# Fitting a nanobody to a DUF4314 protein

How can a binder cover hydrophobic side chains without stranding the charged and polar groups among them? That is the problem posed by this site, a mix of strands and loops on a DUF4314 domain-containing protein from an uncultured Nitrososphaera species.

Target: MTRLDKTNAGRRVELVSTDDPYTKLRPGDQGTYEFCLVQSSPMENQHAIKWDSGSSLMLLQGKDSFKFVD

Starting nanobody: QVQLQESGGGLVQAGDSLRLSCTTSGSTFGIVVMGWFRQAPGEEREFGASISINDNTDYADSVKGRFTISRDNAKNTVYLQMNSLKAEDTAVYYCAASKLGRSLRSGEYIYWGQGTQVTVSS

The predicted pose of the binder on its target:
């Protein structure tokens, strides 16, 4: 079941790691959090972030890591 | 099942514009990214453009500045506006969708449409 969670919308985030081989994002890149697509398994949660770089990367909770910095 | 139906392909001259449409139907719950791939004869299918549920867009370098992806959620339709078409843009264009936002670059976990032919004569 997919649910859109905007609890953290507007918060600033920093990328910690990603295993996506196609992204130009690097650890330390920042963005503004938009929402989580909440799944029945937390490892499948996906985080939508408006990256300062303009990257389209949506983070997968089981594969990618970020932190709030605000 | 998710079903994707492309339309809008055809034969055009170099320099022309063309708009492709892709309408989704069936079990669309959880789709977070849609986009377009293309495959020229004898080539591998390659990424063209994508749009995420949060309206982030991505483009292959070969089409950036000439192609624009957009979405009309009321019509469950994604569009690819192709301007300044070149002979090199000749390909079958496939609509793609995924429940995993990064899948369109990897090519995994993708629902595919049947494809629509775009032919650009020089």
């Amino acid at each position: 079941m997919t649910r859109l969670d905007k609890t953290n919308a507007g918060r600033r985030v920093e990328l910690v790691s990603t295993d996506d081989p196609y992204t130009k994002l690097r650890p330390g890149d920042q963005g503004t959090y938009e929402f989580c697509l909440v799944q029945s398994s937390p490892m499948e949660n996906q985080h939508a972030i408006k990256w300062d770089s303009g990257s389209s990367l949506m983070l997968l909770q089981g594969k990618d890591s970020f932190k709030f910095v605000d | 099942q998710v079903q994707l139906q492309e339309s809008g392909g055809g034969l055009v001259q170099a320099g022309d514009s063309l708009r492709l449409s892709c309408t989704t139907s069936g079990s669309t719950f959880g789709i977070v990214v849609m986009g377009w791939f293309r495959q020229a004869p004898g080539e591998e299918r390659e990424f063209g453009a994508s749009i995420s549920i949060n309206d982030n867009t991505d483009y292959a370098d070969s089409v950036k500045g000439r192609f624009t992806i957009s979405r009309d959620n009321a019509k469950n339709t994604v569009y690819l506006q192709m301007n300044s078409l070149k002979a090199e843009d000749t390909a079958v264009y496939y609509c793609a969708a995924s429940k995993l936002g990064r899948s369109l670059r990897s090519g995994e976990y993708i629902y595919w449409g049947q494809g629509t032919q775009v032919t650009v004569s020089s």

All structures and binding outcomes here are computed, and none has been checked by experiment. Residues are numbered sequentially along each chain, not by an antibody scheme. Substitutions are always in the nanobody, and each mutant is made from and compared with the template, the best design so far.

## S52A and I110L

What happens with S52A in CDR2 and I110L in CDR3? Predicted binding is stronger, and this mutant becomes the template. Alanine gives up serine's faint contact with target M58, and position 110 has no lasting contact either way. Nanobody D61 gains a salt bridge to target K24, so the benefit may be indirect.

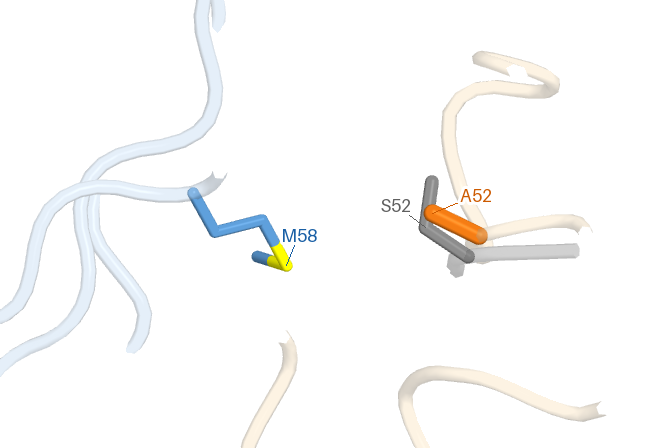
S52A beside target M58, with the old side chain gray, the new one orange and target residues blue. Here and below, any dashes link polar atoms that lie close in one sampled model; the text counts only contacts that most of the models share.

## I53L and S106R

How does I53L in CDR2 fare with S106R in CDR3? The mutant scores below the template. Leucine still rests on target F35 and L37, and arginine, like serine, on target Y22. Elsewhere, nanobody D61 loses its salt bridge and N56 its hydrogen bond to the target S55 backbone, suggesting a small shift in fit.

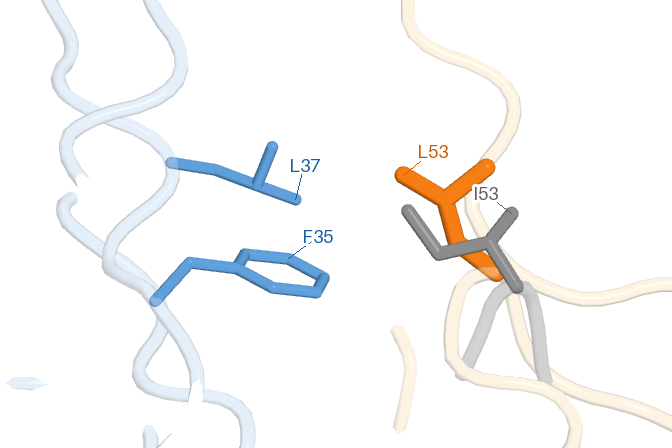
I53L beside target F35 and L37.

## I53V and S106R

What if S106R is paired with I53V? This mutant is predicted to bind worse. The shorter valine only grazes target F35 and L37, R106 leaves target Y22, and the D61 salt bridge disappears. Reduced hydrophobic cover may matter, but S106R could be responsible in both pairings.

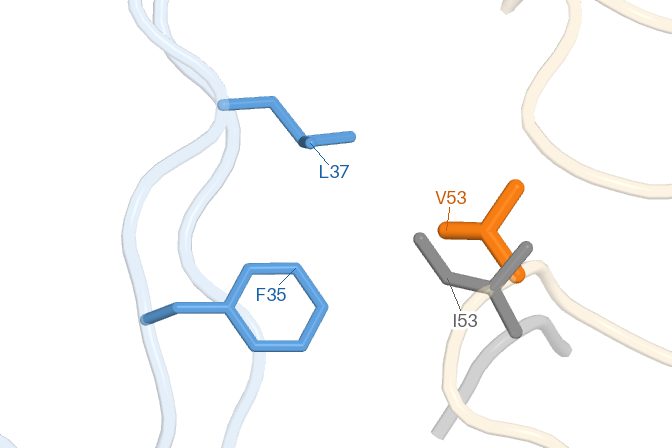
I53V beside target F35 and L37.

## G30T and S50G

What follows from G30T in CDR1 and S50G in CDR2? Predicted binding is weaker. Threonine brushes target T2 just as glycine does, while position 50 loses its light contact with target S56. Nanobody N56 also loses hydrogen bonds to the backbone of target I49 and S55, so CDR2 may be less well seated.

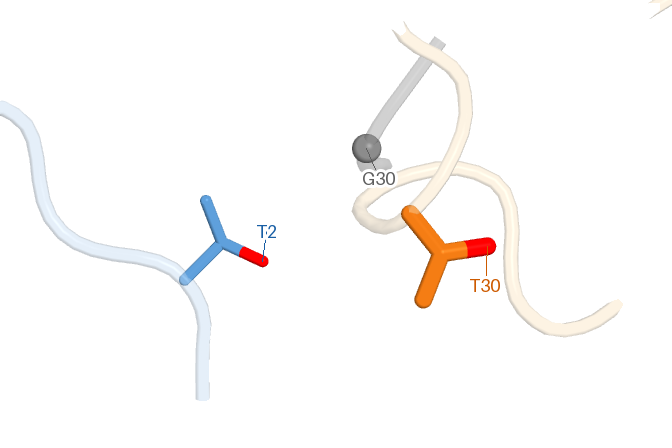
G30T beside target T2.

## L100M and R102K

How does CDR3 respond to L100M and R102K? The mutant scores far below the template and cannot be placed reliably on the target. In the template, L100 lies against target L60, and R102 forms salt bridges with target D19 and D64. Lysine keeps the charge but lacks the broad guanidinium group, a plausible cause, although methionine may contribute.

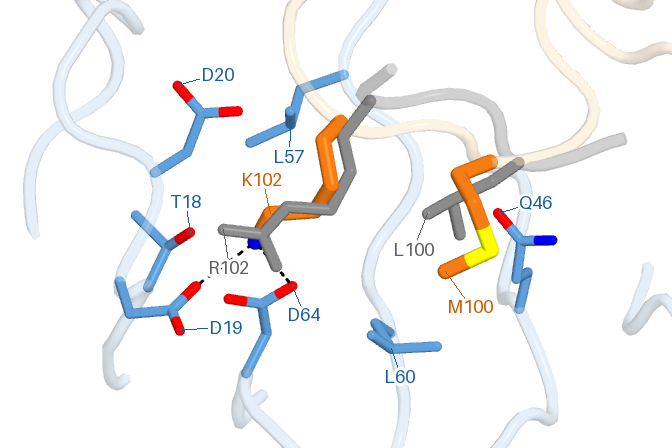
R102K and L100M near target D19, D20, L60 and D64.

## I53F and R105W

What do two aromatics, I53F in CDR2 and R105W in CDR3, do? The pair is predicted to diminish binding. Tryptophan keeps arginine's contact with target Y22, but phenylalanine meets target F35 without reaching L37. Nanobody D58 gains a hydrogen bond to target S56, while N56 loses one to target K50. The ring may suit this patch less than isoleucine does.

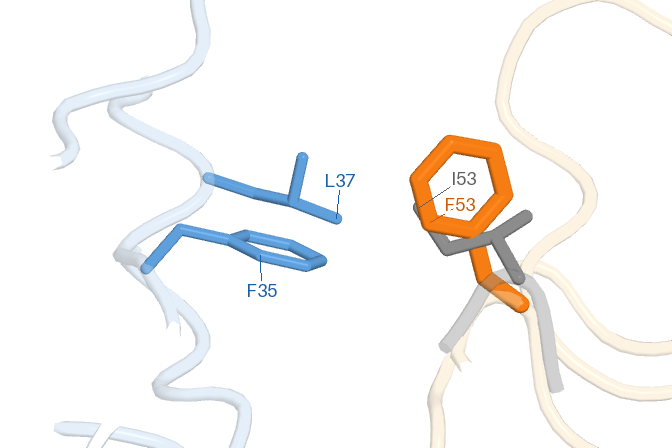
I53F beside target F35 and L37.

## D58P

What is the effect of D58P in CDR2? Predicted binding is far weaker, with no dependable bound structure. The aspartate only skims target S56, so its contacts do not explain the drop. Proline removes a backbone NH and restricts the chain, which may distort CDR2.

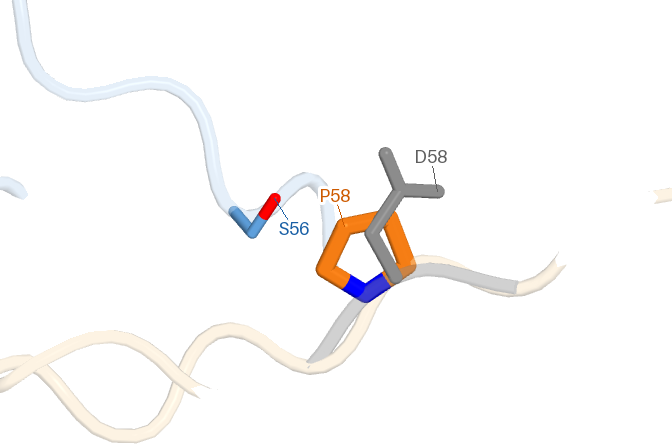
D58P, overlaid on the template's pose, beside target S56.

## R102H

How does R102H in CDR3 compare? It is predicted to bind far worse, and its placement is uncertain. Arginine bridges target D19 and D64 while lying along D20 and L60. Histidine is shorter and mostly neutral, so this single change suggests that the acidic patch needs reach and positive charge.

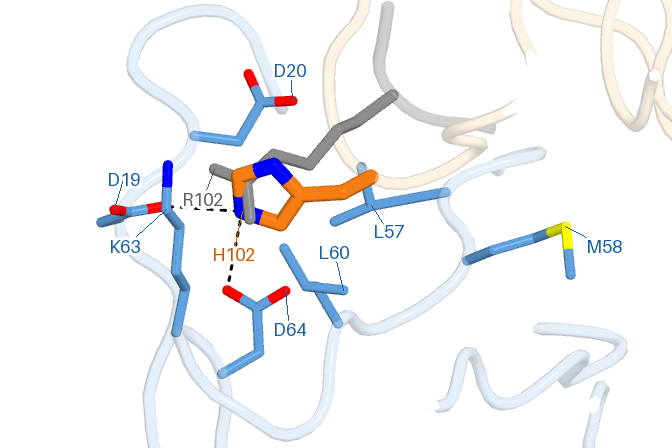
R102H near target D19, D20, L60 and D64.

## F29V and R105M

What comes of F29V in CDR1 with R105M in CDR3? Predicted binding is about the same, and the template stays. Valine gives up phenylalanine's contacts with target M1 and T2, methionine maintains the contact with target Y22, and nanobody D58 gains hydrogen bonds to target S56. Neither the ring nor the charge seems essential, though opposing effects could cancel.

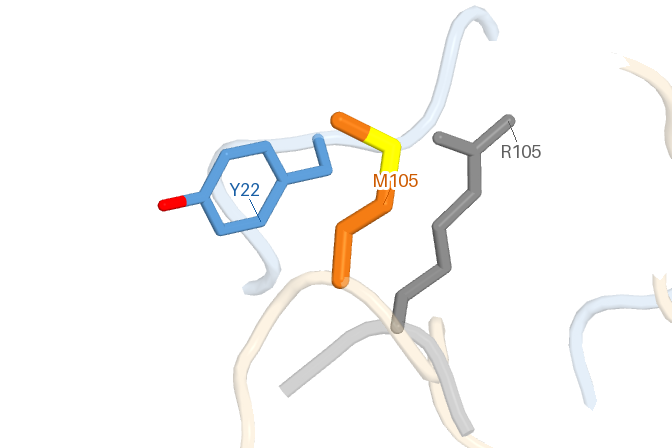
R105M beside target Y22.

## N56F

What does N56F do in CDR2? It scores below the template. Asparagine hydrogen-bonds to target K50 and the backbone of I49 and S55. Phenylalanine presses against target E34, I49, K50 and S56 but cannot make those bonds, and the D61 salt bridge is lost. A bulky ring probably suits this polar spot poorly.

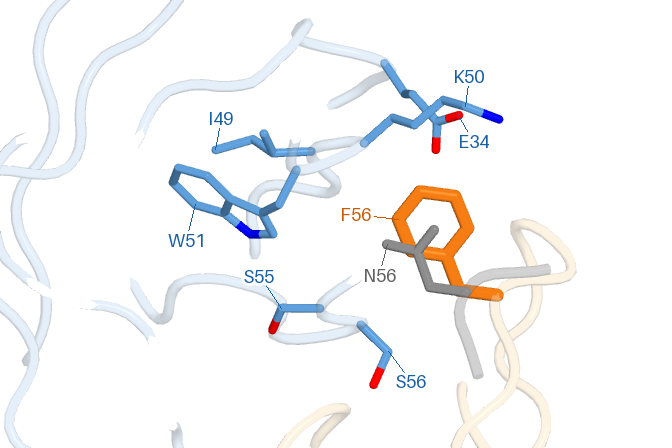
N56F among target E34, I49, K50, S55 and S56.

## N56D

And N56D at the same position? Predicted binding is far weaker, and no trustworthy complex emerges. Although target K50 is positive, aspartate cannot donate hydrogen bonds as asparagine does. Its charge may clash with nearby backbone carbonyls.

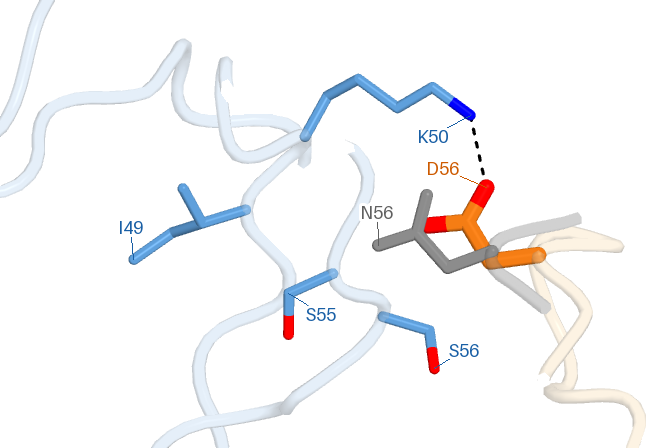
N56D near target I49, K50, S55 and S56.

## N54D and R102K

How do N54D in CDR2 and R102K in CDR3 fare? The mutant scores far below the template, without a reliable docking position. N54 hydrogen-bonds to target E34, which would probably repel an aspartate. Lysine may also fail to span target D19 and D64, so the causes cannot be separated.

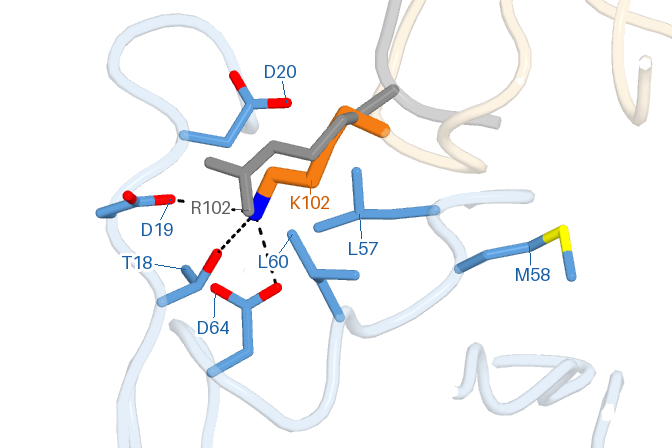
R102K near target D19, D20, L60 and D64.

## V33L and N56G

What about V33L in CDR1 with N56G in CDR2? The pair is predicted to boost binding and is carried forward. Leucine newly grazes target S56, while glycine gives up asparagine's hydrogen bonds. Nanobody A52 now rests on target S56, N54 bonds to the target I49 backbone, and T57 pairs backbone to backbone with target G54, although contacts with target L37 and F35 thin out. Glycine may let CDR2 settle closer, but leucine could share the credit.

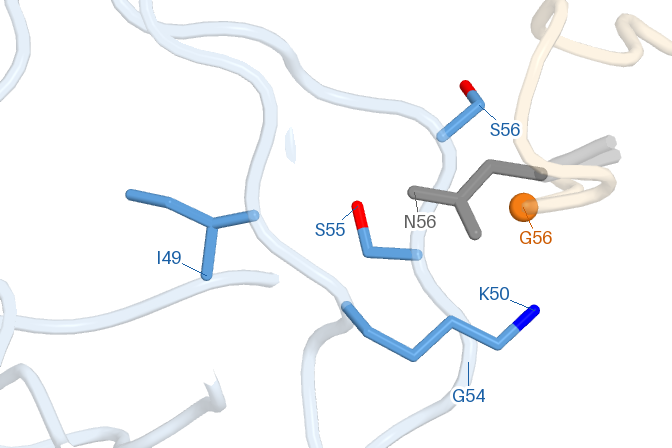
N56G near target I49, K50, G54, S55 and S56.

## G101S

What happens with G101S in CDR3? It is predicted to bind far worse, and its position on the target is unresolved. The glycine backbone hydrogen-bonds to target Q46 and the backbone of M58. So close an approach probably leaves no room for a side chain, or needs a conformation that favors glycine.

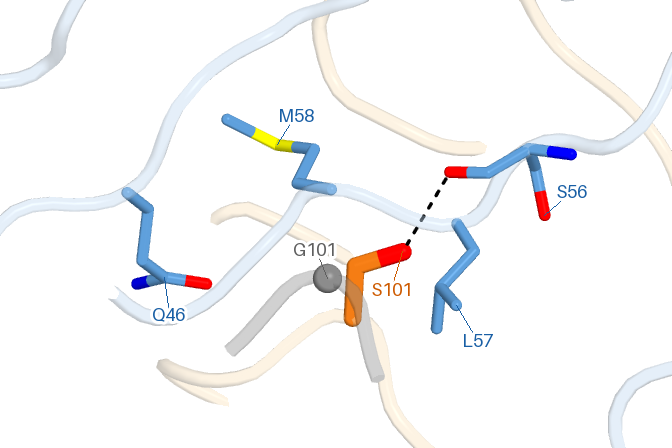
G101S near target Q46, S56, L57 and M58.

## D58N and Y59S

How do D58N and Y59S in CDR2 compare with the template? Predicted binding is far weaker. By this stage D58 hydrogen-bonds to target S55 and S56, whereas asparagine merely brushes S56. Position 59 also loses its backbone hydrogen bond to target K24. A carboxylate may be the better partner for these serines, though neither change is isolated.

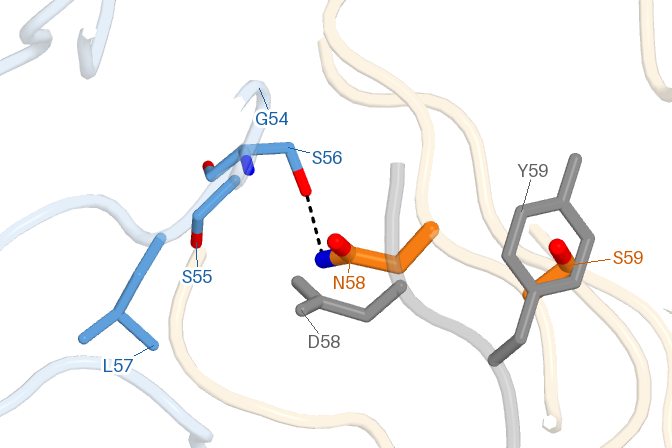
D58N and Y59S near target G54, S55, S56 and L57.

## L100I and R105P

What do L100I and R105P do in CDR3? This mutant scores above the template and replaces it. Isoleucine only skims target Q46 and L60, where leucine lies firmly on L60, and proline keeps the contact with target Y22. These contacts do not explain the gain, though proline may stiffen the loop helpfully.

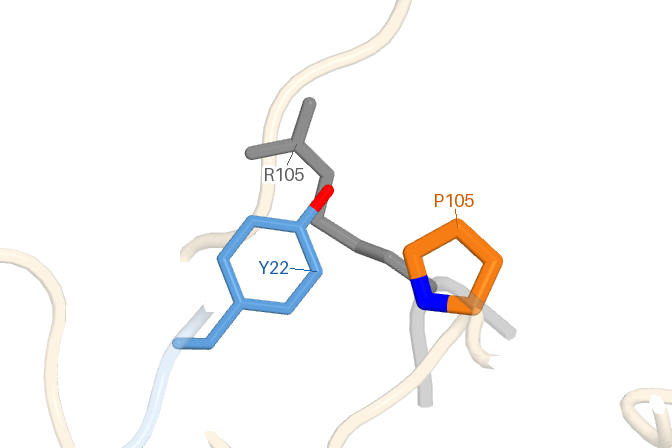
R105P beside target Y22.

## I100Y

What is the effect of I100Y in CDR3? Predicted binding is stronger, and tyrosine joins the template. It replaces isoleucine's glancing contacts by lying against target L60 and E44 and hydrogen-bonding to E44. A ring tipped with a hydroxyl seems well matched to a leucine beside an acid, even though nanobody R102 loses contact with target K63.

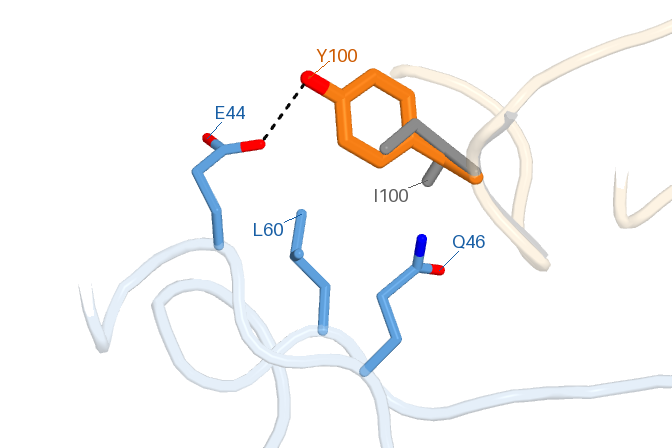
I100Y among target E44, Q46 and L60.

## Y59M and G107S

How does Y59M in CDR2 fare with G107S in CDR3? The mutant is predicted to bind worse. Position 59 goes from brushing target K24 to making a backbone hydrogen bond with it, but position 107 loses its backbone bond to target Y22. That bond may depend on glycine's conformational freedom.

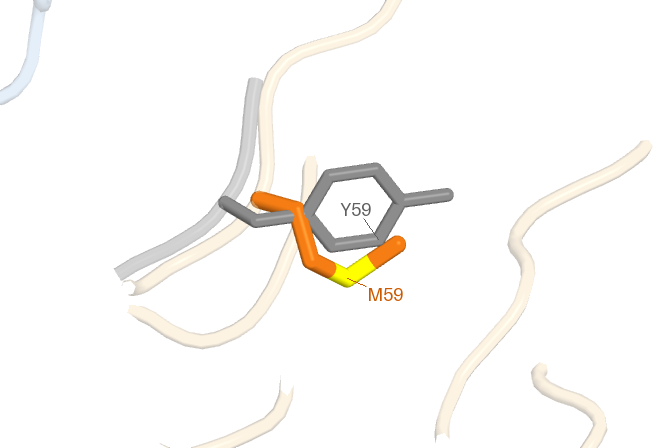
Y59M, with no target residue close enough to be drawn.

## Y100H and G107A

What follows from Y100H and G107A in CDR3? Together they are predicted to diminish binding. Histidine keeps the hydrogen bond to target E44 and the contact with L60 but no longer lies against E44. Alanine, like serine, loses the bond to target Y22, and a new bond from nanobody Y109 to target E44 evidently does not compensate. Either substitution could be responsible.

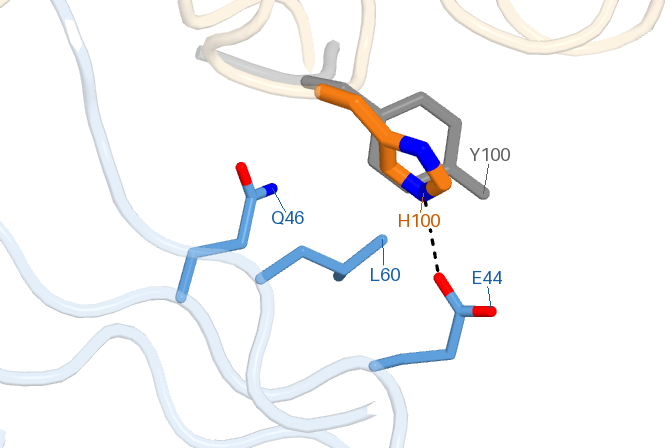
Y100H among target E44, Q46 and L60.

## What this target wants

The best design carries V33L, S52A, N56G, L100Y, R105P and I110L. It scores far above the starting nanobody, with a confidently modelled interface.

Final nanobody: QVQLQESGGGLVQAGDSLRLSCTTSGSTFGIVLMGWFRQAPGEEREFGASIAINDGTDYADSVKGRFTISRDNAKNTVYLQMNSLKAEDTAVYYCAASKYGRSLPSGEYLYWGQGTQVTVSS

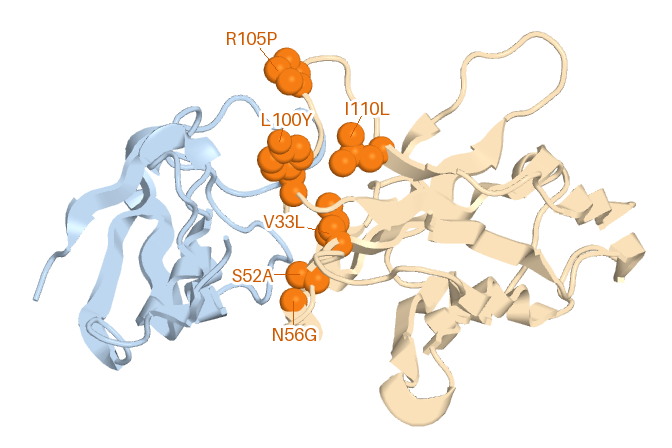
The final complex, with the target pale blue, the nanobody pale orange and side chains that differ from the start as orange spheres.

In CDR3, the predictions favor tyrosine at 100 for target E44 and L60, glycine at 101 for close backbone bonding, and arginine at 102 for target D19 and D64. Target Y22 is held by nanobody F37, F47, S103 and the backbone of G107. Position 105 appears more tolerant, and accepts proline.

In CDR2, they favor isoleucine at 53 against target F35, asparagine at 54 for target E34, glycine at 56, and aspartate at 58 for target S55 and S56. Nearby, framework D61 pairs with target K24. Much of this rests on paired substitutions, so single changes give the firmest warnings: avoid phenylalanine or aspartate at 56, proline at 58, serine at 101 and histidine at 102.